# A minibinder against a UvrD-helicase domain

The binder covered a largely helical surface of its target, a UvrD-helicase domain-containing protein from Enterobacteriaceae. This surface mixed exposed aromatic and aliphatic side chains with basic ones. All structures and binding effects described here came from calculation rather than experiment.

Target sequence: MEDLILESRLSSIVAPAGCGKTQLIINILRRNQPKPYLVLTHTTAGVSALKKRLTREHIPSKNYSVATIDGWLIRIAYSFRGSCHVGATMENPKLFYPEVRRAVLKYLNSGSLNCILKASYSRLLVDEYQDCDITQHDLIKALATVLPTTIFGDPMQCILILVDVGFVE

Starting binder, 69 residues: MKVYFEDGEYIVEFENNKEQSDFLKEFFSLPMEFNVDFIIDKKNGKPILEIKTDDPKVKRFIEEKIREQ

A model of the two together, with the target as the first chain:
Amino acid sequence: MEDLILESRLSSIVAPAGCGKTQLIINILRRNQPKPYLVLTHTTAGVSALKKRLTREHIPSKNYSVATIDGWLIRIAYSFRGSCHVGATMENPKLFYPEVRRAVLKYLNSGSLNCILKASYSRLLVDEYQDCDITQHDLIKALATVLPTTIFGDPMQCILILVDVGFVE
Amino acid sequence: MKVYFEDGEYIVEFENNKEQSDFLKEFFSLPMEFNVDFIIDKKNGKPILEIKTDDPKVKRFIEEKIREQ
């Protein structure tokens, strides 16, 4: 299973809850690569749960970087403040989060991050993809033009992600 | 602002969103490894930042904040 996923530039994995999706992610992250995998998910609880599982499974921390989608975007916006212009701050979260998403998407689409992303990460993994809103879809699509990408979803909600990769039981 | 080390991670607790904003601006201006792990979250309705890192520049920055309190 893992070999087929890692041979594809773009792959979509659909698995019901409790059918080993998390174990598949763990198995992928166990494989050593020259650069870490970027793993994006939706909630801080999801990040913490995955990191606890990775530690328990003795996966080297150098193999992965796990974040929420918005947490990663904030890192980009602040790290590249000179080019990624965000006027709002965390004082105004309702303005800040949409502005960060918009600014980082624009920066991604310009190609300005391409070399840094390729130098930093071997692959993008996105968990719970069915929970992405339209802005998050656009951000992941932009990232997928730069990094080999695998998305993971629940089959009850995954009709939209059944592209490019067949399912294997 | 309260800064401490617990269970292998640095924790920064903020009193409000302004304090968080000011810290994040300073924190992400550091020349740090792109793979520094952090979580932006809330605890008891207040903002927190959890940081797990082996990056010596990041560790030095946070340790200085601990010494300043």
């Amino acid at each position: 299973m893992e070999d087929l996923i890692l041979e594809s530039r773009l792959s979509s994995i659909v698995a019901p809850a409790g059918c080993g999706k998390t174990q598949l992610i763990i198995n992928i992250l166990r494989r050593n690569q020259p650069k870490p995998y970027l793993v994006l998910t939706h909630t801080t609880a999801g990040v913490s749960a995955l990191k606890k599982r990775l530690t328990r499974e003795h996966i080297p921390s150098k193999n992965y970087s796990v974040a929420t989608i918005d947490g990663w975007l904030i890192r980009i916006a602040y790290s590249f403040r000179g080019s990624c212009h965000v006027g709002a701050t965390m004082e105004n979260p309702k303005l800040f989060y949409p502005e960060v998403r918009r600014a980082v998407l624009k920066y991604l689409n310009s190609g300005s991050l391409n070399c840094i992303l390729k130098a930093s990460y071997s692959r993008l993994l996105v968990d719970e993809y069915q929970d992405c809103d339209i802005t998050q879809h656009d951000l992941i699509k932009a990232l997928a033009t730069v990094l080999p990408t695998t998305i993971f979803g629940d089959p009850m909600q995954c009709i939209l992600i059944l592209v490019d990769v067949g399912f294997v039981e | 602002m309260k800064v401490y080390f617990e269970d292998g991670e640095y924790i920064v607790e903020f009193e409000n969103n302004k304090e968080q904003s000011d810290f994040l601006k300073e924190f992400f201006s550091l020349p740090m490894e792109f793979n520094v792990d952090f979580i932006i979250d809330k605890k008891n309705g207040k903002p927190i930042l959890e940081i797990k890192t082996d990056d010596p520049k990041v560790k030095r920055f946070i340790e200085e904040k601990i010494r300043e309190q």

In the starting model, the binder's first helix laid L24, K25 and F28 against target Y78. F28 also reached target R75, as did the binder loop from M32 to F34. The binder's third strand, including D37 to D41, ran across target T44, V47, K51, G71, I74 and R75. This design was the first current lead.

## 1. K52R

With K52R, the complex was predicted to form about as readily. In the binder's fourth strand, the lysine had only grazed target T55, whereas arginine hydrogen-bonded to it. Binder N17 and S21 also gained contact with target E91 and M90, respectively. An exposed hydrogen bond may do little more than replace one to water. The current lead stayed.

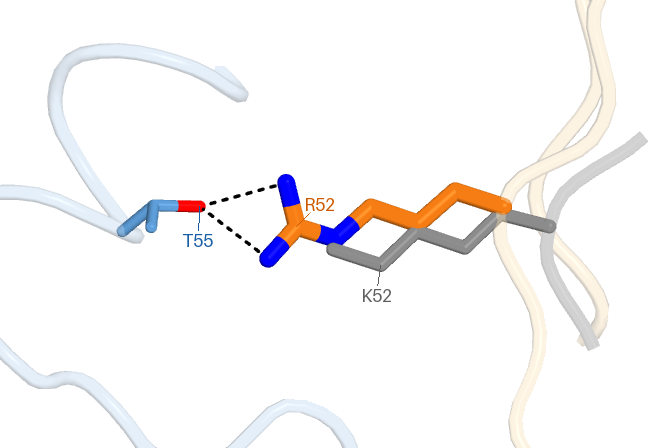
K52R beside target T55, with the old side chain gray, the new one orange and target residues blue, as in all close-ups. Dashes in these pictures mark polar contacts in a single prediction; a bond that most other predictions lack is treated as absent in the text.

## 2. I40V

Under I40V, predicted affinity went down. The isoleucine, in the binder's third strand, had rested against target I74. Valine, one carbon shorter, only brushed I74 and its surroundings. Binder F38 picked up contact with I74, but M32 and E33 lost their hold on target R75. The site seemed to need isoleucine's full reach.

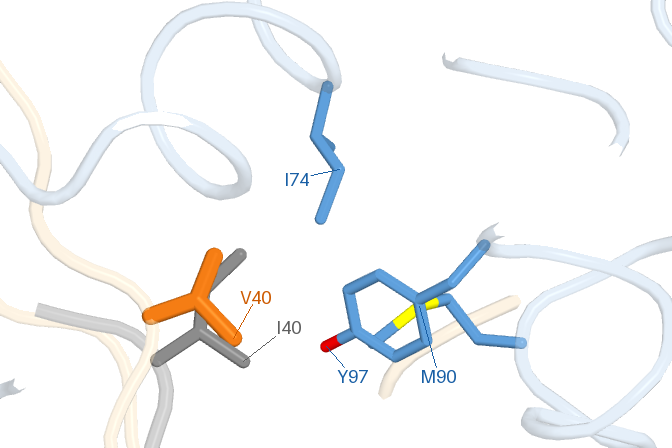
I40V with target I74, M90 and Y97.

## 3. E33L

When E33L was introduced, the modelled complex was weaker. The backbone hydrogen bonds from binder loop residues 33 and 34 to target R75 disappeared, and one formed from binder V36 instead. The leucine itself hardly met R75. A side-chain change can disturb backbone contacts, here perhaps by shifting the loop or removing a negative charge near the arginine.

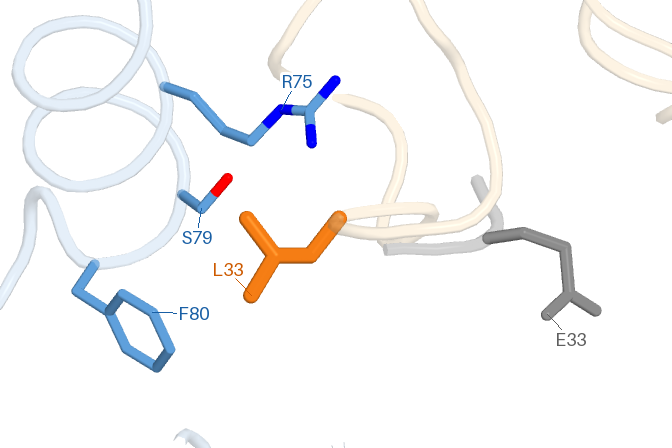
E33L with target R75, S79 and F80, the old binder laid onto the new pose.

## 4. F28M

Our calculations indicated that F28M disfavored complex formation. The phenylalanine projected from the binder's first helix onto target R75 and Y78, and with methionine the binder could not be placed reliably. Methionine is hydrophobic but flexible, and probably could not replace a flat ring against arginine and tyrosine.

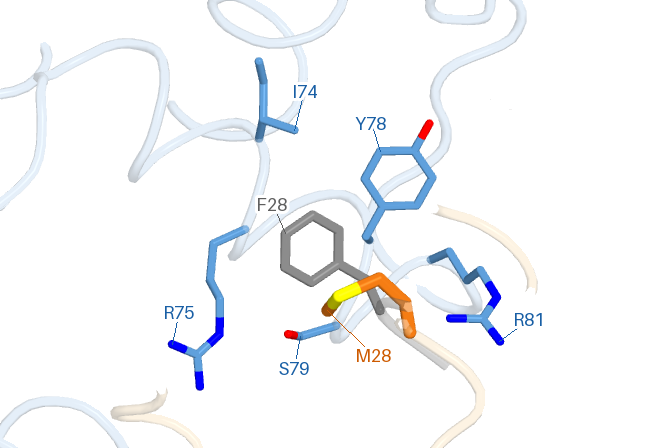
F28M with target I74, R75, Y78, S79 and R81.

## 5. F28Q

F28Q — predicted call: far worse. A polar amide replaced the ring that had lain against target R75 and Y78, and no dependable binding arrangement emerged. Glutamine presumably offered too little nonpolar surface, and would be costly to bury without hydrogen-bond partners.

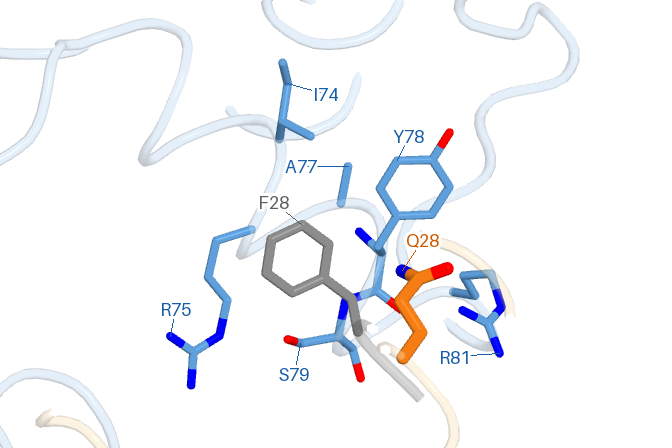
F28Q laid onto the earlier design's pose, near target R75 and Y78.

## 6. Q20Y

With Q20Y, the complex was predicted to form far less readily. The glutamine, in the binder's first helix, had made only glancing contact with target M90, and the variant's position on the target was uncertain. So small a contact did not explain the loss, although a rigid ring might have crowded this edge of the interface.

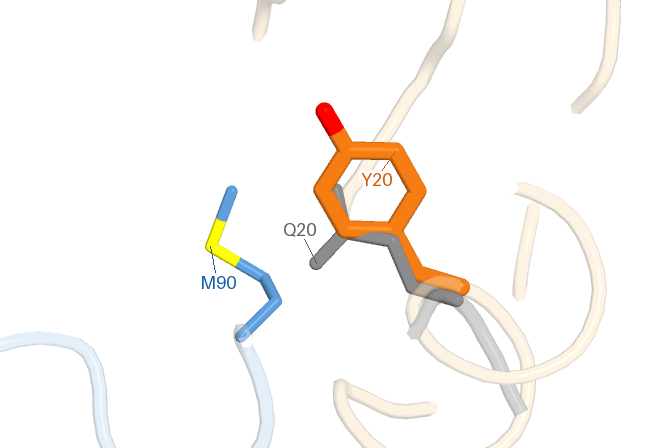
Q20Y beside target M90.

## 7. F28E

Under F28E, computed affinity fell sharply. A glutamate near target R75 might in principle form a salt bridge, but the model settled on no trustworthy complex. Charge evidently could not stand in for the ring's broad contact with R75 and Y78.

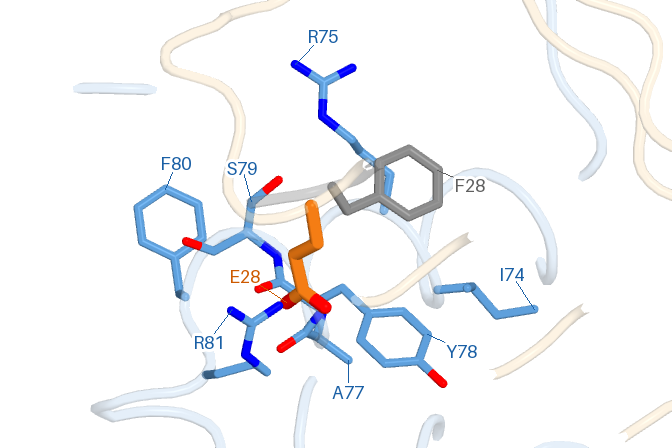
F28E laid onto the earlier design's pose, near target R75, Y78 and R81.

## 8. F28L

When F28L was introduced, the predicted complex was much weaker, and its geometry was unresolved. Leucine kept the position hydrophobic, yet fared worse than methionine. Its short, branched shape may have been a poor match for target R75 and Y78, suggesting that hydrophobicity alone was not enough.

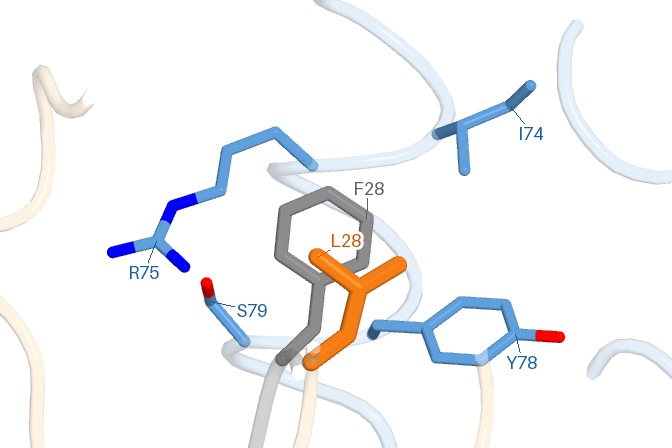
F28L with target I74, R75, Y78 and S79.

## 9. Q20W

Our calculations indicated that Q20W disfavored complex formation. Replacing the glutamine beside target M90 again left the docking in doubt. Both aromatic residues tried here were unfavorable, but the larger tryptophan cost less than tyrosine, so bulk could not be the whole explanation.

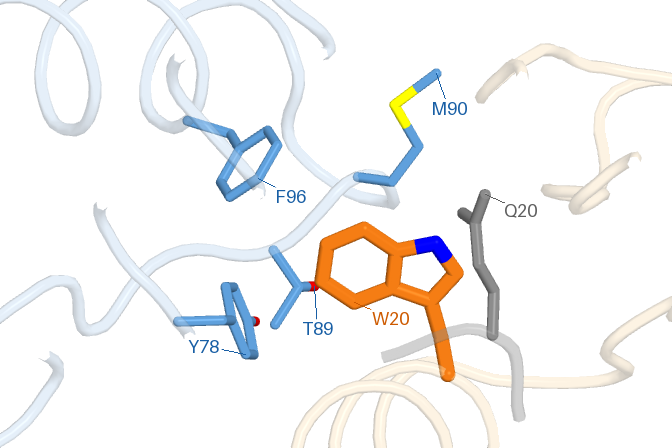
Q20W with target Y78, T89, M90 and F96.

## 10. S29D

S29D — predicted call: no real difference. The serine, in the binder's first helix, had scarcely reached target R81, while aspartate formed a salt bridge with it. Binder N17, S21 and L24 also gained contacts around target M90 and E91. The ion pair may have only repaid the cost of shedding water. The substitution was not kept.

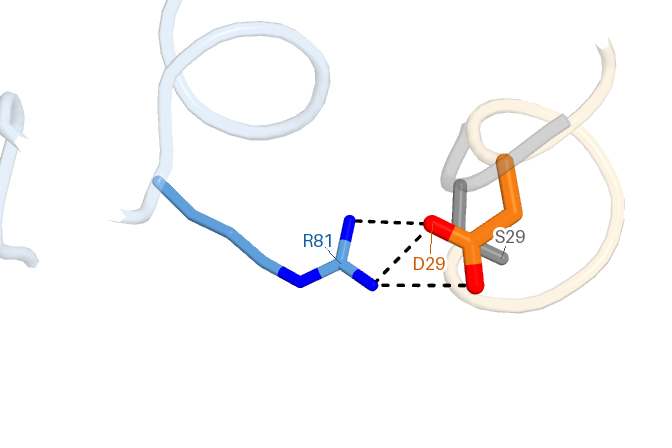
S29D beside target R81.

## 11. F28D

With F28D, the complex was predicted to form far less readily, and no credible placement was found. Aspartate is short, charged and a poor helix former. Like glutamate, it probably left uncovered the surface of target R75 and Y78 that phenylalanine had occupied.

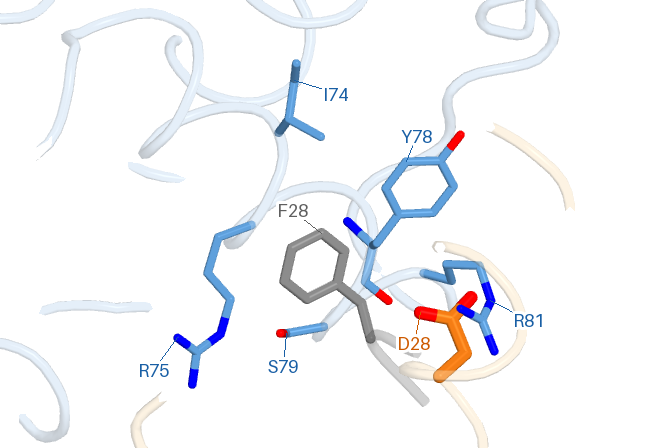
F28D laid onto the earlier design's pose, near target R75, Y78 and R81.

## 12. D37A

Under D37A, predicted affinity dropped steeply. The aspartate, in the binder's third strand, had lain against target K51 and formed a salt bridge with it. Alanine removed both charge and reach, and the binding mode became uncertain. This pairing may have helped position the strand against the target.

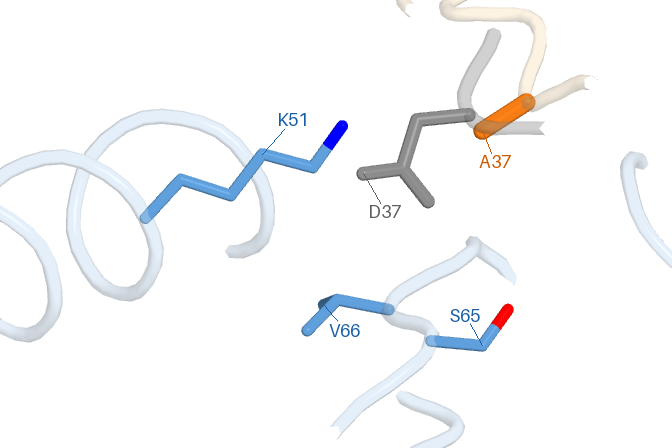
D37A laid onto the earlier design's pose, near target K51, S65 and V66.

## 13. N35Y

When N35Y was introduced, the modelled complex was much weaker and could not be defined with confidence. The asparagine, in the binder's loop, had only skimmed target S65, so its contacts offered little explanation. Asparagine tolerates backbone angles that most residues avoid, and tyrosine may have distorted the loop.

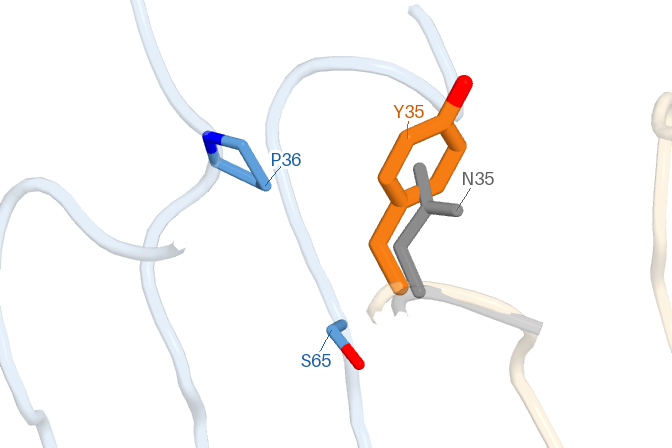
N35Y with target P36 and S65.

## 14. F34M

Our calculations indicated that F34M favored complex formation. In the binder's loop, phenylalanine had contacted target I76, F80 and Y121, with a backbone hydrogen bond to R75. Methionine instead lay against R75, S120 and Y121, and the backbone hydrogen bond was now with Y121. A flexible side chain may have let the loop settle more comfortably. This variant became the current lead.

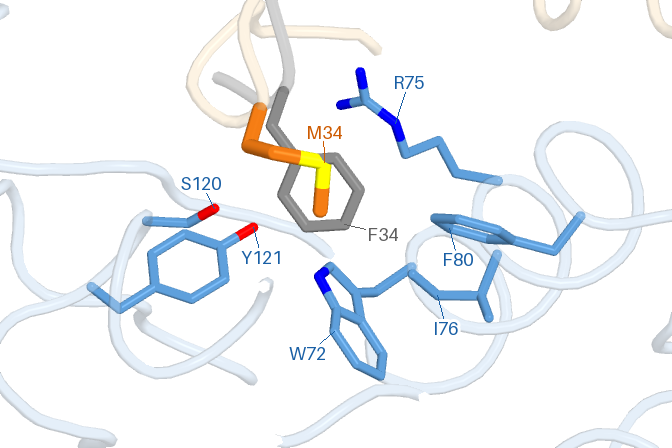
F34M with target R75, I76, F80, S120 and Y121.

## 15. S21D

S21D — predicted call: far better. In the current lead, this serine in the binder's first helix had simply rested against target M90. Aspartate hydrogen-bonded to target Y78 and to the backbone of M90, while fitting against Y78, T89 and M90. Binder K25 also gained side-chain contact with target R81. The short carboxylate appeared well suited to bridging a tyrosine hydroxyl and a loop backbone. The variant, carrying F34M+S21D, became the current lead.

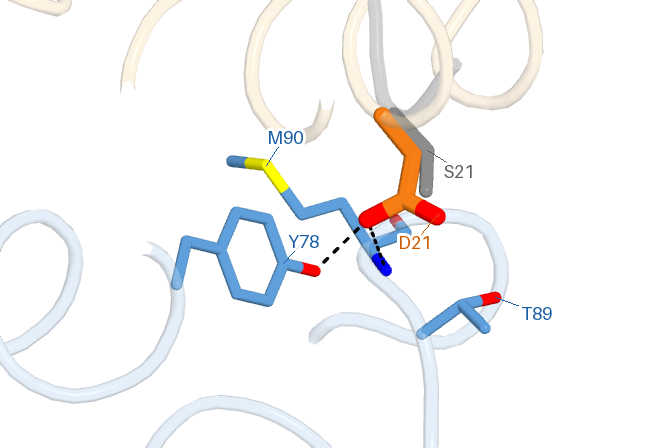
S21D with target Y78, T89 and M90.

## 16. F38Q

With F38Q, the complex was predicted to form less readily. The ring, in the binder's third strand, had covered target G71 and R75, whereas glutamine kept only marginal contact with R75. Binder D37 also lost its packing against target K51, and N17 against M90. Glycine leaves an opening on a helix surface, which a broad ring probably filled better.

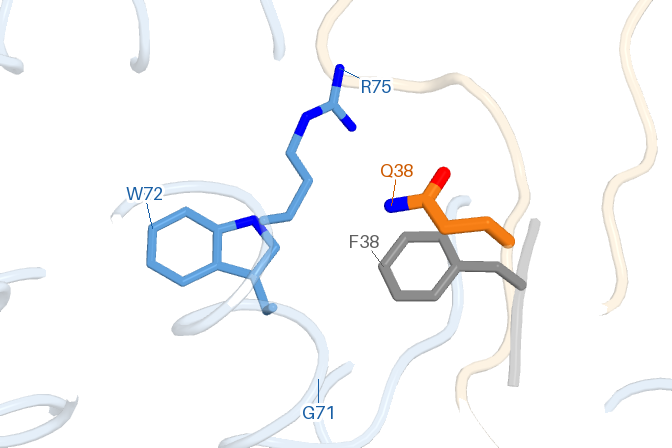
F38Q with target G71, W72 and R75.

## 17. F28Q

Under F28Q, now made in the F34M+S21D background, predicted affinity again fell sharply. Here F28 had contacted target R75 and Y78 and made a backbone hydrogen bond to S79. With glutamine, no reliable complex emerged. The gains elsewhere apparently had not made the ring dispensable.

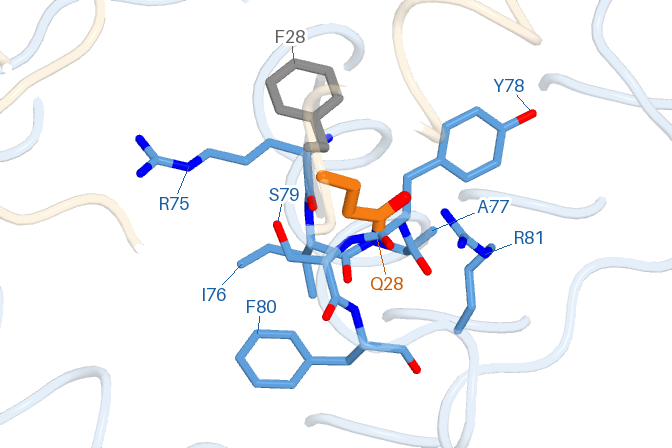
F28Q laid onto the earlier design's pose, near target R75, Y78 and S79.

## 18. I39Y

When I39Y was introduced, the computed complex was much weaker. The isoleucine, in the binder's third strand, had fitted against target T44 and V47. Tyrosine kept V47 but traded T44 for K51. Binder N17, S29 and M32 lost contacts with target M90, R81 and R75, respectively, although M34 and V36 gained some, including with R75. Such scattered changes suggested that the larger ring had shifted the binder.

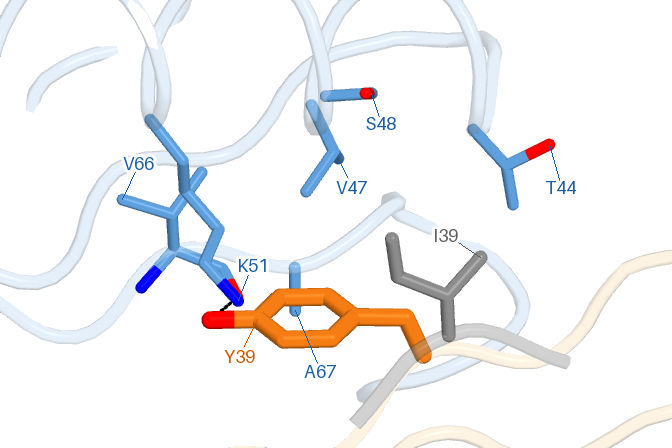
I39Y with target T44, V47, S48 and K51.

## What the target wants from a binder

The best design carried F34M+S21D. It was predicted to bind far better than the starting binder, with a confidently modelled interface.

Final sequence: MKVYFEDGEYIVEFENNKEQDDFLKEFFSLPMEMNVDFIIDKKNGKPILEIKTDDPKVKRFIEEKIREQ

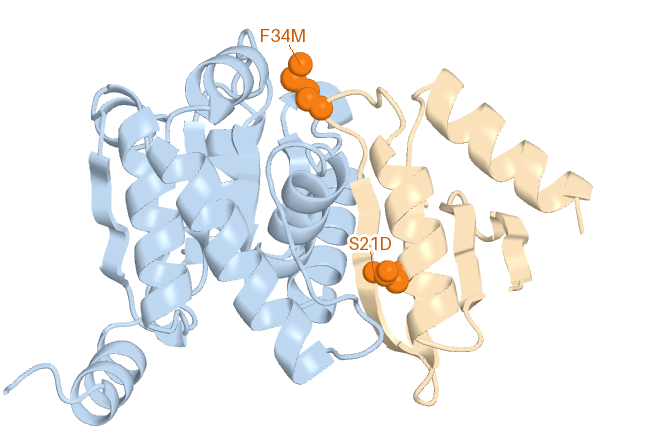
The final complex, with the target pale blue, the binder pale orange and the substituted side chains as orange spheres.

The predictions favored an interface centered on target R75 and Y78, with phenylalanine at binder position 28 against both and at position 38 over G71 and R75. Along the binder's strand, they favored aspartate at 37 facing target K51, isoleucine at 39 on T44 and V47, and isoleucine at 40 on I74. Aspartate at binder position 21, linking target Y78 to the M90 backbone, gave the largest predicted gain. In the binder's loop, they favored glutamate at 33 and flexible methionine at 34, which ended up against target S120.

They disfavored every replacement tried for binder F28, aromatic residues at 20, 35 and 39, leucine at 33, alanine at 37, glutamine at 38 and valine at 40. New polar contacts from binder positions 29 and 52 brought no clear predicted benefit, suggesting that such bonds paid off mainly where the side chain also fitted closely against the target.